Designing a minibinder for a bacterial deaminase-reductase domain

The target was a bacterial protein containing a bifunctional deaminase-reductase C-terminal domain, and the sequence used may be just one domain of it. The site took in its N-terminal segment, a strand, and nearby loops and helices.

Target sequence: MNIYHGVVKQLVRANLVIGIDGSTTVNGGSKGLSSRIDRDRFHAMRKEFDVILIGGETARNEPYGRTPIPLVVISRSSTVPVMVADNPMLNLWNISPEVAIKKCQAEIGKKVLIEGGPNFLKAALPWIDEISITRANVSEGENQIDLDSLLKDFSLIDETSTGAEKYQLFKRIN

Starting binder, 72 residues: MDVRDTVVRLILRFKKDGQIWRLYARMDKKGKILQLYLVNMDTEEIYQIDPDDPRWEELLKIAKRELAKQEQ

The two are predicted to dock like this:
């Protein structure tokens, strides 16, 4: 067993998948937007971070029952959502997005990955350093997000493409 | 155990046989370690270590040492 200390630099990144029309869901969930290649990228990204942070709506509607790093759910309800109930590293908090990010960094780990949903993302936006976007070749979804508004204080720093998908990383402009 | 009254904290990262591992601890508000988790980051396998596990005492000692370093 060889102990090592990785980079201990703070980072808050949001990761989202959107369709070409700005949709954030298909049939009420994000699974319809995600290709196998994007899921592999998504799982690899999680391993670069110390904690996953999501809103209660995402916890009720998306399959977060197993994550390779701690899961933090921000919810006004004290009831553990069924879809996350079996996650052994679950944290359930009733606090604001700002306080949640700060608490994650103080008490769990410095690198925080926000995986949605869109309302939680918008509320947390002032405290997000980077936004990772998968542009899926999907239309006619639901819950469209206004990318221009979301990204107004960010600049594109990396872009790659695979098949019909585009993968973008945005960094907050200082 | 009420998960709302606990936090799962990253304790340390290590390599073993070319694979990346992490040690996490679920802690109560007083800082007592309730459970430990060994996570293989390459396979995503999670091993929950409870107080009756033969590895508990060794891992608990390591976790307490690392937490003391983080507080200073």
């Amino acid at each position: 067993m060889n102990i090592y200390h990785g980079v201990v630099k703070q980072l808050v990144r949001a990761n989202l998948v959107i369709g070409i029309d700005g949709s954030t869901t298909v049939n009420g969930g994000s699974k319809g937007l995600s290709s196998r290649i994007d899921r592999d990228r998504f799982h690899a990204m999680r391993k670069e971070f110390d904690v996953i942070l999501i809103g209660g709506e995402t916890a009720r509607n998306e399959p977060y029952g197993r994550t390779p790093i701690p899961l933090v759910v921000i919810s006004r309800s004290s009831t553990v959502p069924v879809m996350v109930a079996d996650n052994p590293m679950l944290n359930l908090w009733n606090i604001s997005p700002e306080v949640a990010i700060k608490k994650c960094q103080a008490e769990i780990g410095k690198k925080v990955l926000i995986e949605g949903g869109p309302n939680f993302l918008k509320a947390a936006l002032p405290w997000i350093d980077e936004i990772s976007i998968t542009r899926a070749n999907v239309s006619e979804g639901e819950n469209q997000i206004d990318l221009d508004s979301l990204l107004k204080d960010f600049s594109l720093i990396d872009e790659t493409s695979t098949g019909a998908e585009k993968y973008q990383l945005f960094k907050r402009i200082n | 155990m009420d998960v709302r009254d606990t936090v799962v904290r990253l304790i340390l990262r290590f390599k073993k046989d070319g694979q990346i591992w992490r040690l996490y601890a679920r802690m109560d508000k007083k800082g007592k370690i309730l459970q430990l988790y060994l996570v293989n980051m390459d396979t995503e396998e999670i091993y929950q270590i409870d107080p009756d596990d033969p590895r508990w005492e060794e891992l608990l000692k390591i976790a307490k040492r690392e937490l003391a370093k983080q507080e200073q």

Every structure and effect on binding described here was computed, so each is a plausible estimate and none is a measurement.

The binder's first strand formed backbone hydrogen bonds with target N2, Y4, N91 and I108, while side chains from its other three strands reached toward the regions around target K47, D50 and M89. Each mutant was made from the best design so far, called the incumbent, and compared with it.

The first mutant combined R9H and R26W. Binder R9 had rested against target E107, and R26, on the second strand, had hydrogen-bonded to the backbone of target P88 and L90. Predicted binding was weaker. H9 stayed against E107 and added a bond to its backbone, and binder V3 and D5 paired with target L92, but W26 only grazed L90. Losing the R26 bonds may have outweighed these gains, although neither substitution was tested alone.

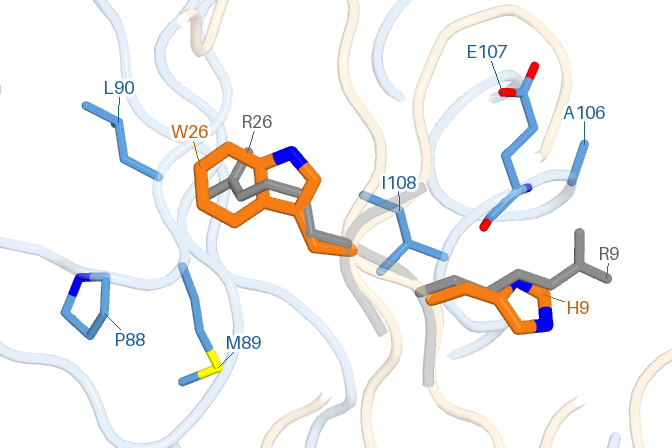
R9H and R26W near target P88, L90 and E107, with old side chains in gray, new ones in orange and target residues in blue. Throughout, dashed lines are the polar contacts of just the one model drawn; a bond that most other predictions lack is treated as absent in the text.

Next came F14T with R22Q. Binder F14 had lain against target M1 and I3, while R22 had bonded to the backbone of target K47 and F49 and formed a salt bridge with target D50. The mutant scored below the incumbent. T14 kept M1 and bonded to the target N2 backbone but lost I3, and Q22 found no lasting partner. Either the smaller nonpolar surface or the missing charge could have been responsible.

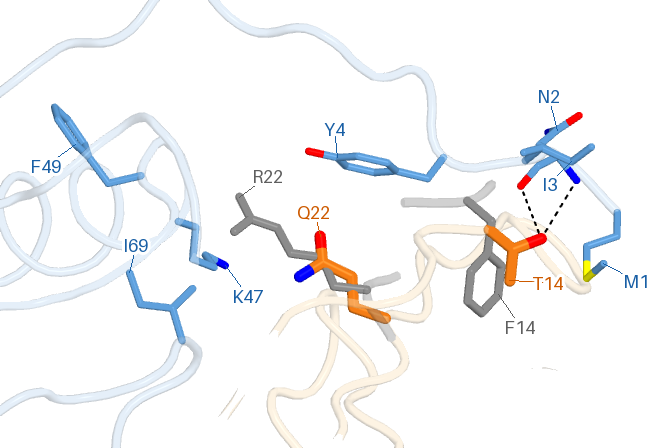
F14T and R22Q with target M1, I3, K47 and F49.

L10Y changed a first-strand residue whose backbone paired with that of target I108. This substitution was expected to reduce affinity greatly. The tyrosine merely brushed target E107 and I108, the backbone bond disappeared, and binder R13 lost its salt bridge to target D50. The ring probably did not fit and displaced the strand, a reminder that side chains matter even where the contact runs through the backbone.

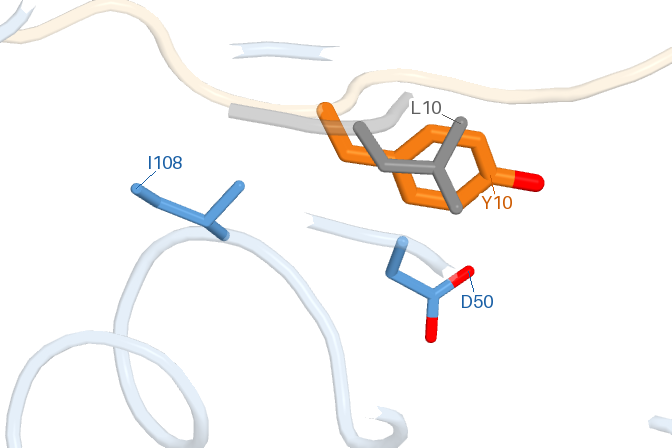
L10Y beside target D50 and I108.

R26T and E44M replaced the arginine that held the target P88 and L90 backbone and a fourth-strand glutamate that touched target P68 and formed a salt bridge with target K47. Predicted binding was much weaker. T26 scarcely reached P88, while M44 still lay against K47 and P68 but had no charge to offer. Polar interactions vanished at both positions, and either loss may have contributed.

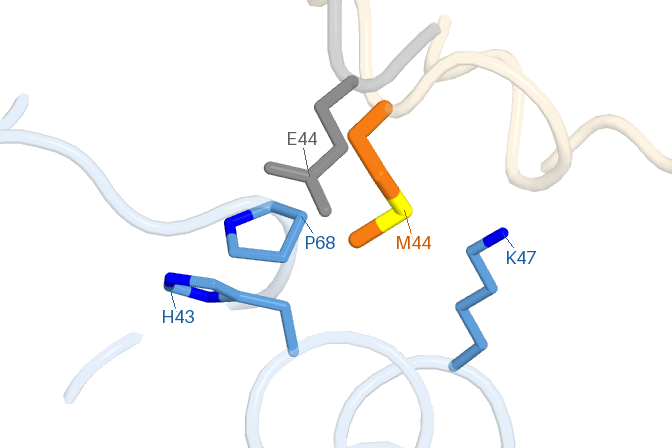
E44M with target H43, K47 and P68.

R22Y altered only the arginine that engaged target K47, F49 and D50. It scored below the incumbent. Y22 made no persistent contact, and the hydrogen bonds from binder L10 to target I108 and from binder Y24 to target D50 were lost. This spot seemed to suit arginine, which can donate hydrogen bonds to backbone carbonyls while pairing with a carboxylate.

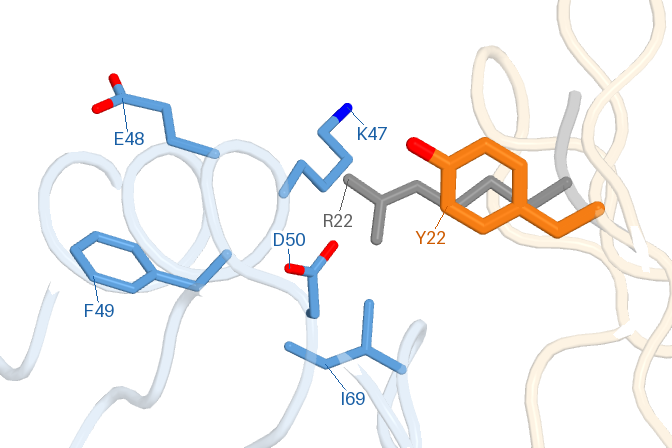
R22Y among target K47, F49 and D50.

R13Y replaced a first-strand arginine that lay against target Y4, paired with its backbone and formed a salt bridge with target D50. Predicted binding weakened. Y13 kept the backbone pairing and hydrogen-bonded to D50, but no longer leaned on Y4. A neutral hydrogen bond was apparently a poor exchange for the charge pair and the packing.

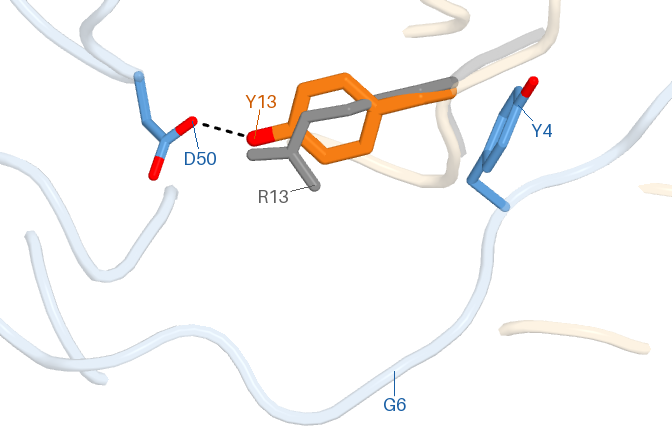
R13Y with target Y4 and D50.

R13K put lysine in place of the same arginine, next to target Y4 and D50. Predicted binding was essentially unchanged, and the incumbent stayed. K13 preserved the packing and the salt bridge, though not the backbone bond to Y4. This suggested that a long, positively charged side chain mattered more here than arginine itself.

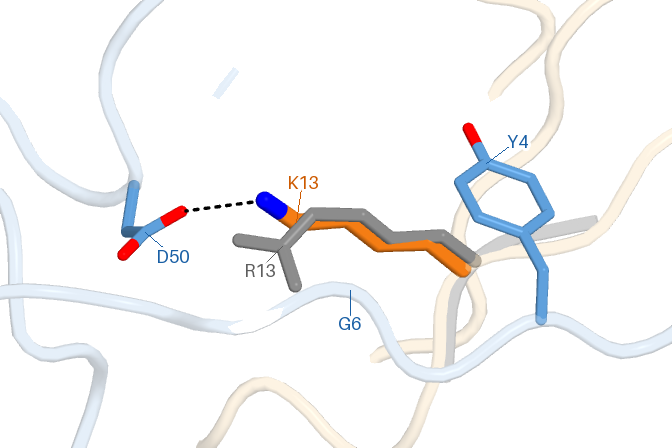
R13K with target Y4 and D50.

On the fourth strand, I46K changed an isoleucine that sat against target M89. The mutant scored far below the incumbent. K46 bonded to the backbone of target T67 and left M89, while binder Y24 lost its bond to target D50. The likely cost was trading a hydrophobic contact for a charged group that is expensive to remove from water.

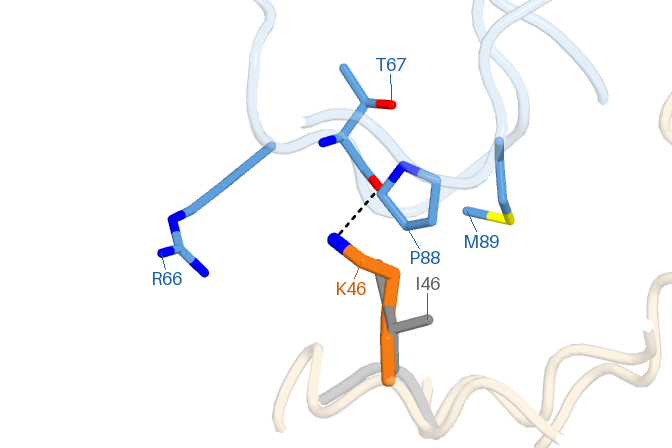
I46K near target T67, P88 and M89.

R13Q returned to the arginine that contacted target Y4 and D50. It was expected to reduce affinity. Q13 had no stable partner, and binder L10 and K15 lost their backbone bonds to the target. With lysine tolerated and both neutral replacements disfavored, positive charge was the simplest explanation for the preferences at position 13.

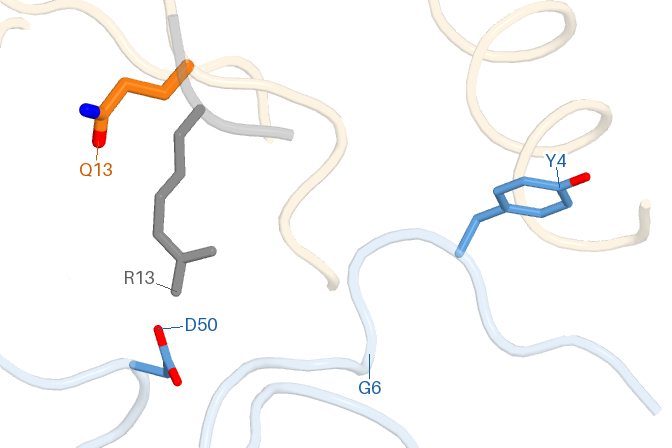
R13Q with target Y4 and D50.

R22W and E44W were introduced together, at residues that had formed salt bridges with target D50 and K47, respectively. The pair scored far below the incumbent. The binder could not be placed reliably on the target, so no new contacts could be read. Bulky rings in place of both charges plausibly disrupted the fit, but their separate effects were unknown.

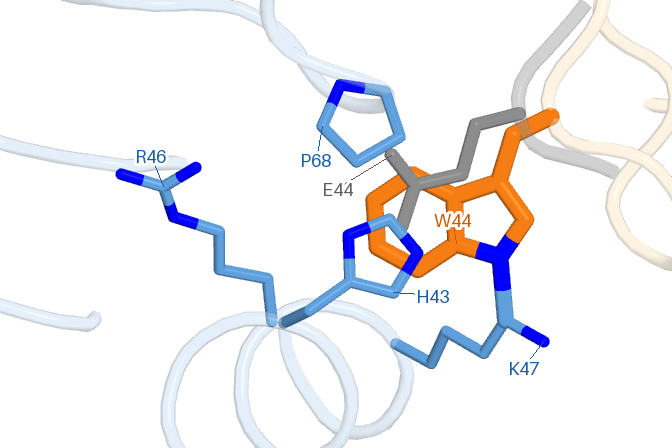
E44W with target H43, K47 and P68.

F14Q and I46W changed the binder residues that covered target M1 and I3 and target M89, respectively. Predicted binding fell sharply. Q14 retained only M1, and W46 lay against target R66 and P88 instead of M89. As with I46K, leaving M89 accompanied a large decline, though the loss of I3 may have shared the blame.

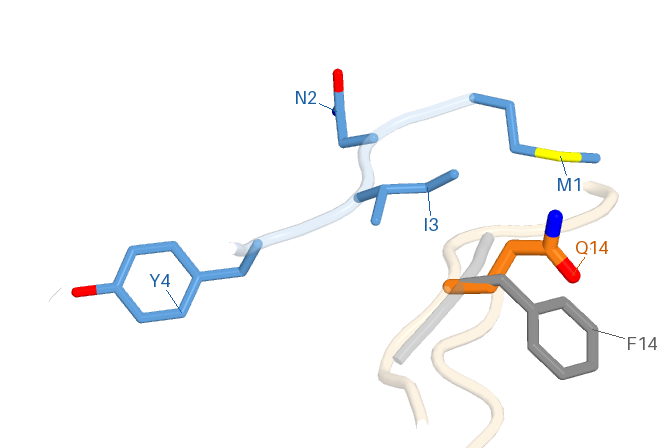
F14Q beside target M1 and I3.

Y37F removed the hydroxyl from a third-strand tyrosine that touched target P88 and M89 and hydrogen-bonded to the P88 backbone. It was expected to enhance affinity, and the mutant became the incumbent. F37 kept both packing contacts without the bond, and binder V7 gained contact with target E107. Perhaps the hydroxyl had not repaid the cost of shedding water on this nonpolar patch.

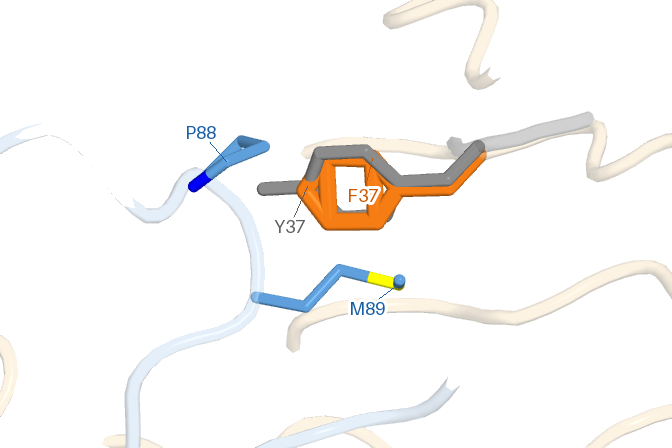
Y37F against target P88 and M89.

K15E and Y24W were then added to the F37 design. Binder K15 had paired with the backbone of target N2, while Y24 had bonded to the target D50 backbone and touched target P70 and M89. Predicted binding was weaker. E15 kept its backbone pairing, and W24 spread across target D50, I69, P70 and M89 but lacked the hydrogen bond. That bond may have been worth more than broader packing, although Y24W was not tested alone.

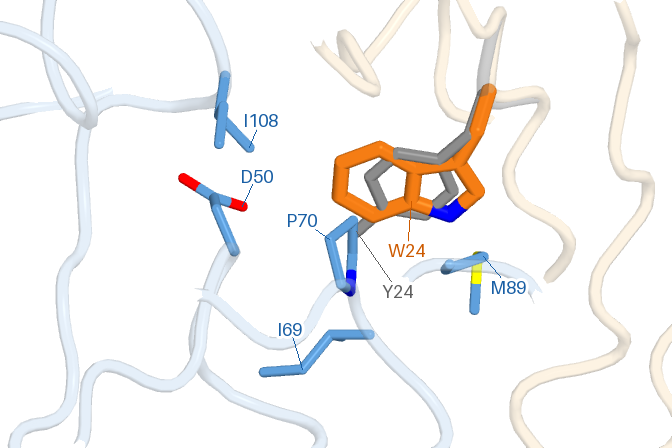
Y24W among target D50, I69, P70 and M89.

Another mutant joined L12A to K15E. Binder L12 had touched target I3 at the start but had no regular contact in the incumbent, and K15 paired with target N2. This one scored above the incumbent, and both substitutions were carried forward. A12 only skimmed I3, E15 held the N2 bond, and binder E66 now reached I3. Alanine may have made room for E66, but a contribution from the charge reversal could not be excluded.

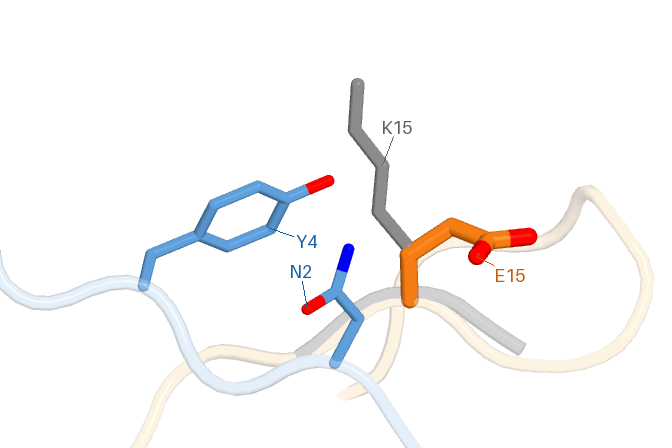
K15E with target N2 and Y4.

D50G and K69L changed the binder's own D50, a loop residue with no consistent target contact, and its helical K69, which just grazed target H5. Predicted binding was stronger, making this the new incumbent. Neither new residue touched the target more than its predecessor had. Elsewhere, binder V3 settled against target L90 and paired with the L92 backbone, and binder Q48 met target P88. The binder may have adjusted its shape, but contacts at the substituted positions did not explain the gain.

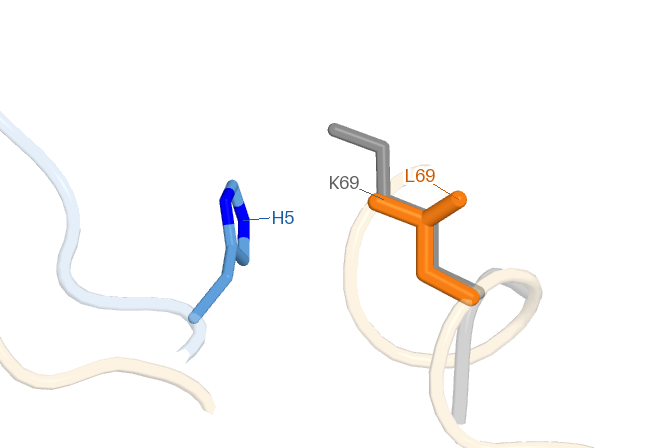
K69L near target H5.

R4S shortened a binder loop residue that lay along target S78 and L92. The result scored below the incumbent. S4 made no sustained contact, and neighboring V3 lost its hold on target L90 and L92. The long arginine side chain probably helped keep this end of the binder against the target strand.

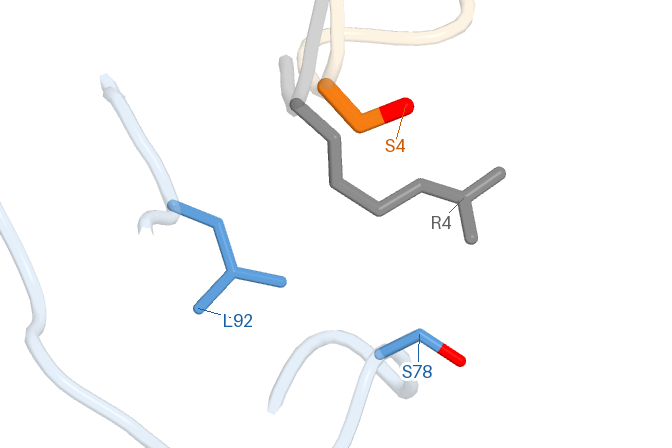
R4S with target S78 and L92.

R26Y and M41R replaced the arginine bonded to the target P88 and L90 backbone and a loop methionine that touched target K47 and bonded to it through the binder's backbone. Together they were expected to reduce affinity greatly. R41 gained a salt bridge with target E48, but Y26 had no steady partner, and binder V3 lost its pairing with target L92. Every mutant lacking R26 had fared worse, which implicated that arginine, though each carried a second substitution.

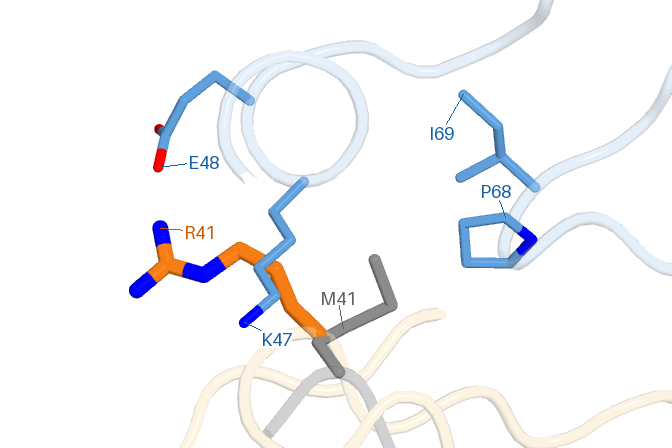
M41R near target K47 and E48.

A12V and E15K enlarged the alanine that skimmed target I3 and restored lysine where the binder's backbone paired with target N2. Predicted binding was weaker. V12 made fuller contact with I3 and K15 kept the pairing, while binder R9 lost a bond to the target A106 backbone. The result was consistent with a preference for a small residue at 12, glutamate at 15, or both.

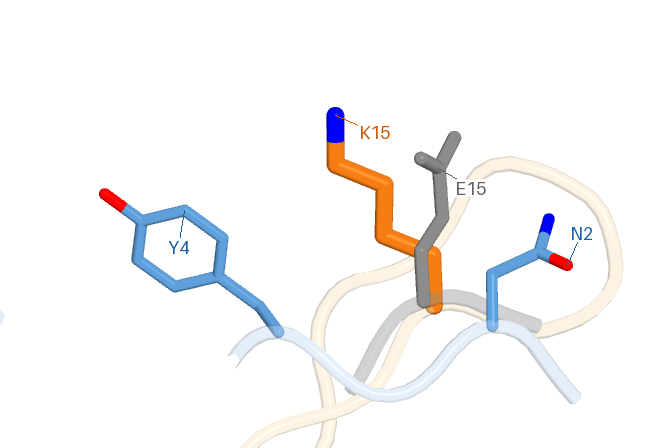
E15K with target N2 and Y4.

The best design overall carried L12A, K15E, Y37F, D50G and K69L. It scored far above the starting binder, and its interface was predicted with confidence.

Final binder: MDVRDTVVRLIARFEKDGQIWRLYARMDKKGKILQLFLVNMDTEEIYQIGPDDPRWEELLKIAKRELALQEQ

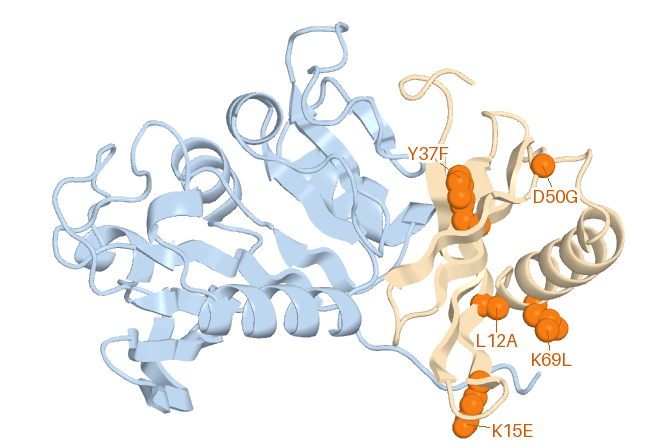
The final complex, with the target in pale blue, the binder in pale orange and side chains that differ from the start as orange spheres.

Taken together, the predictions favored a first strand that kept its backbone bonds to target N2, Y4 and I108, with leucine at binder position 10. Around target D50 they favored positive charge, supplied by arginine at binder 22 and arginine or lysine at 13. The target P88 and M89 patch suited nonpolar side chains, namely binder F37 and I46, and binder R4 appeared to steady the contact with target L92.

Paired substitutions gave less direct support for binder F14 over target M1 and I3, for Y24 and R26 as hydrogen-bond donors to the target backbone, and for E44 opposite target K47. Binder A12 with E15, and G50 with L69, were favored as pairs despite little side-chain contact with the target. The predictions argued against tyrosine at binder 10 or 22, neutral residues at 13, lysine at 46 and serine at 4, and more tentatively against giving up the polar interactions at 24, 26 and 44 for extra bulk.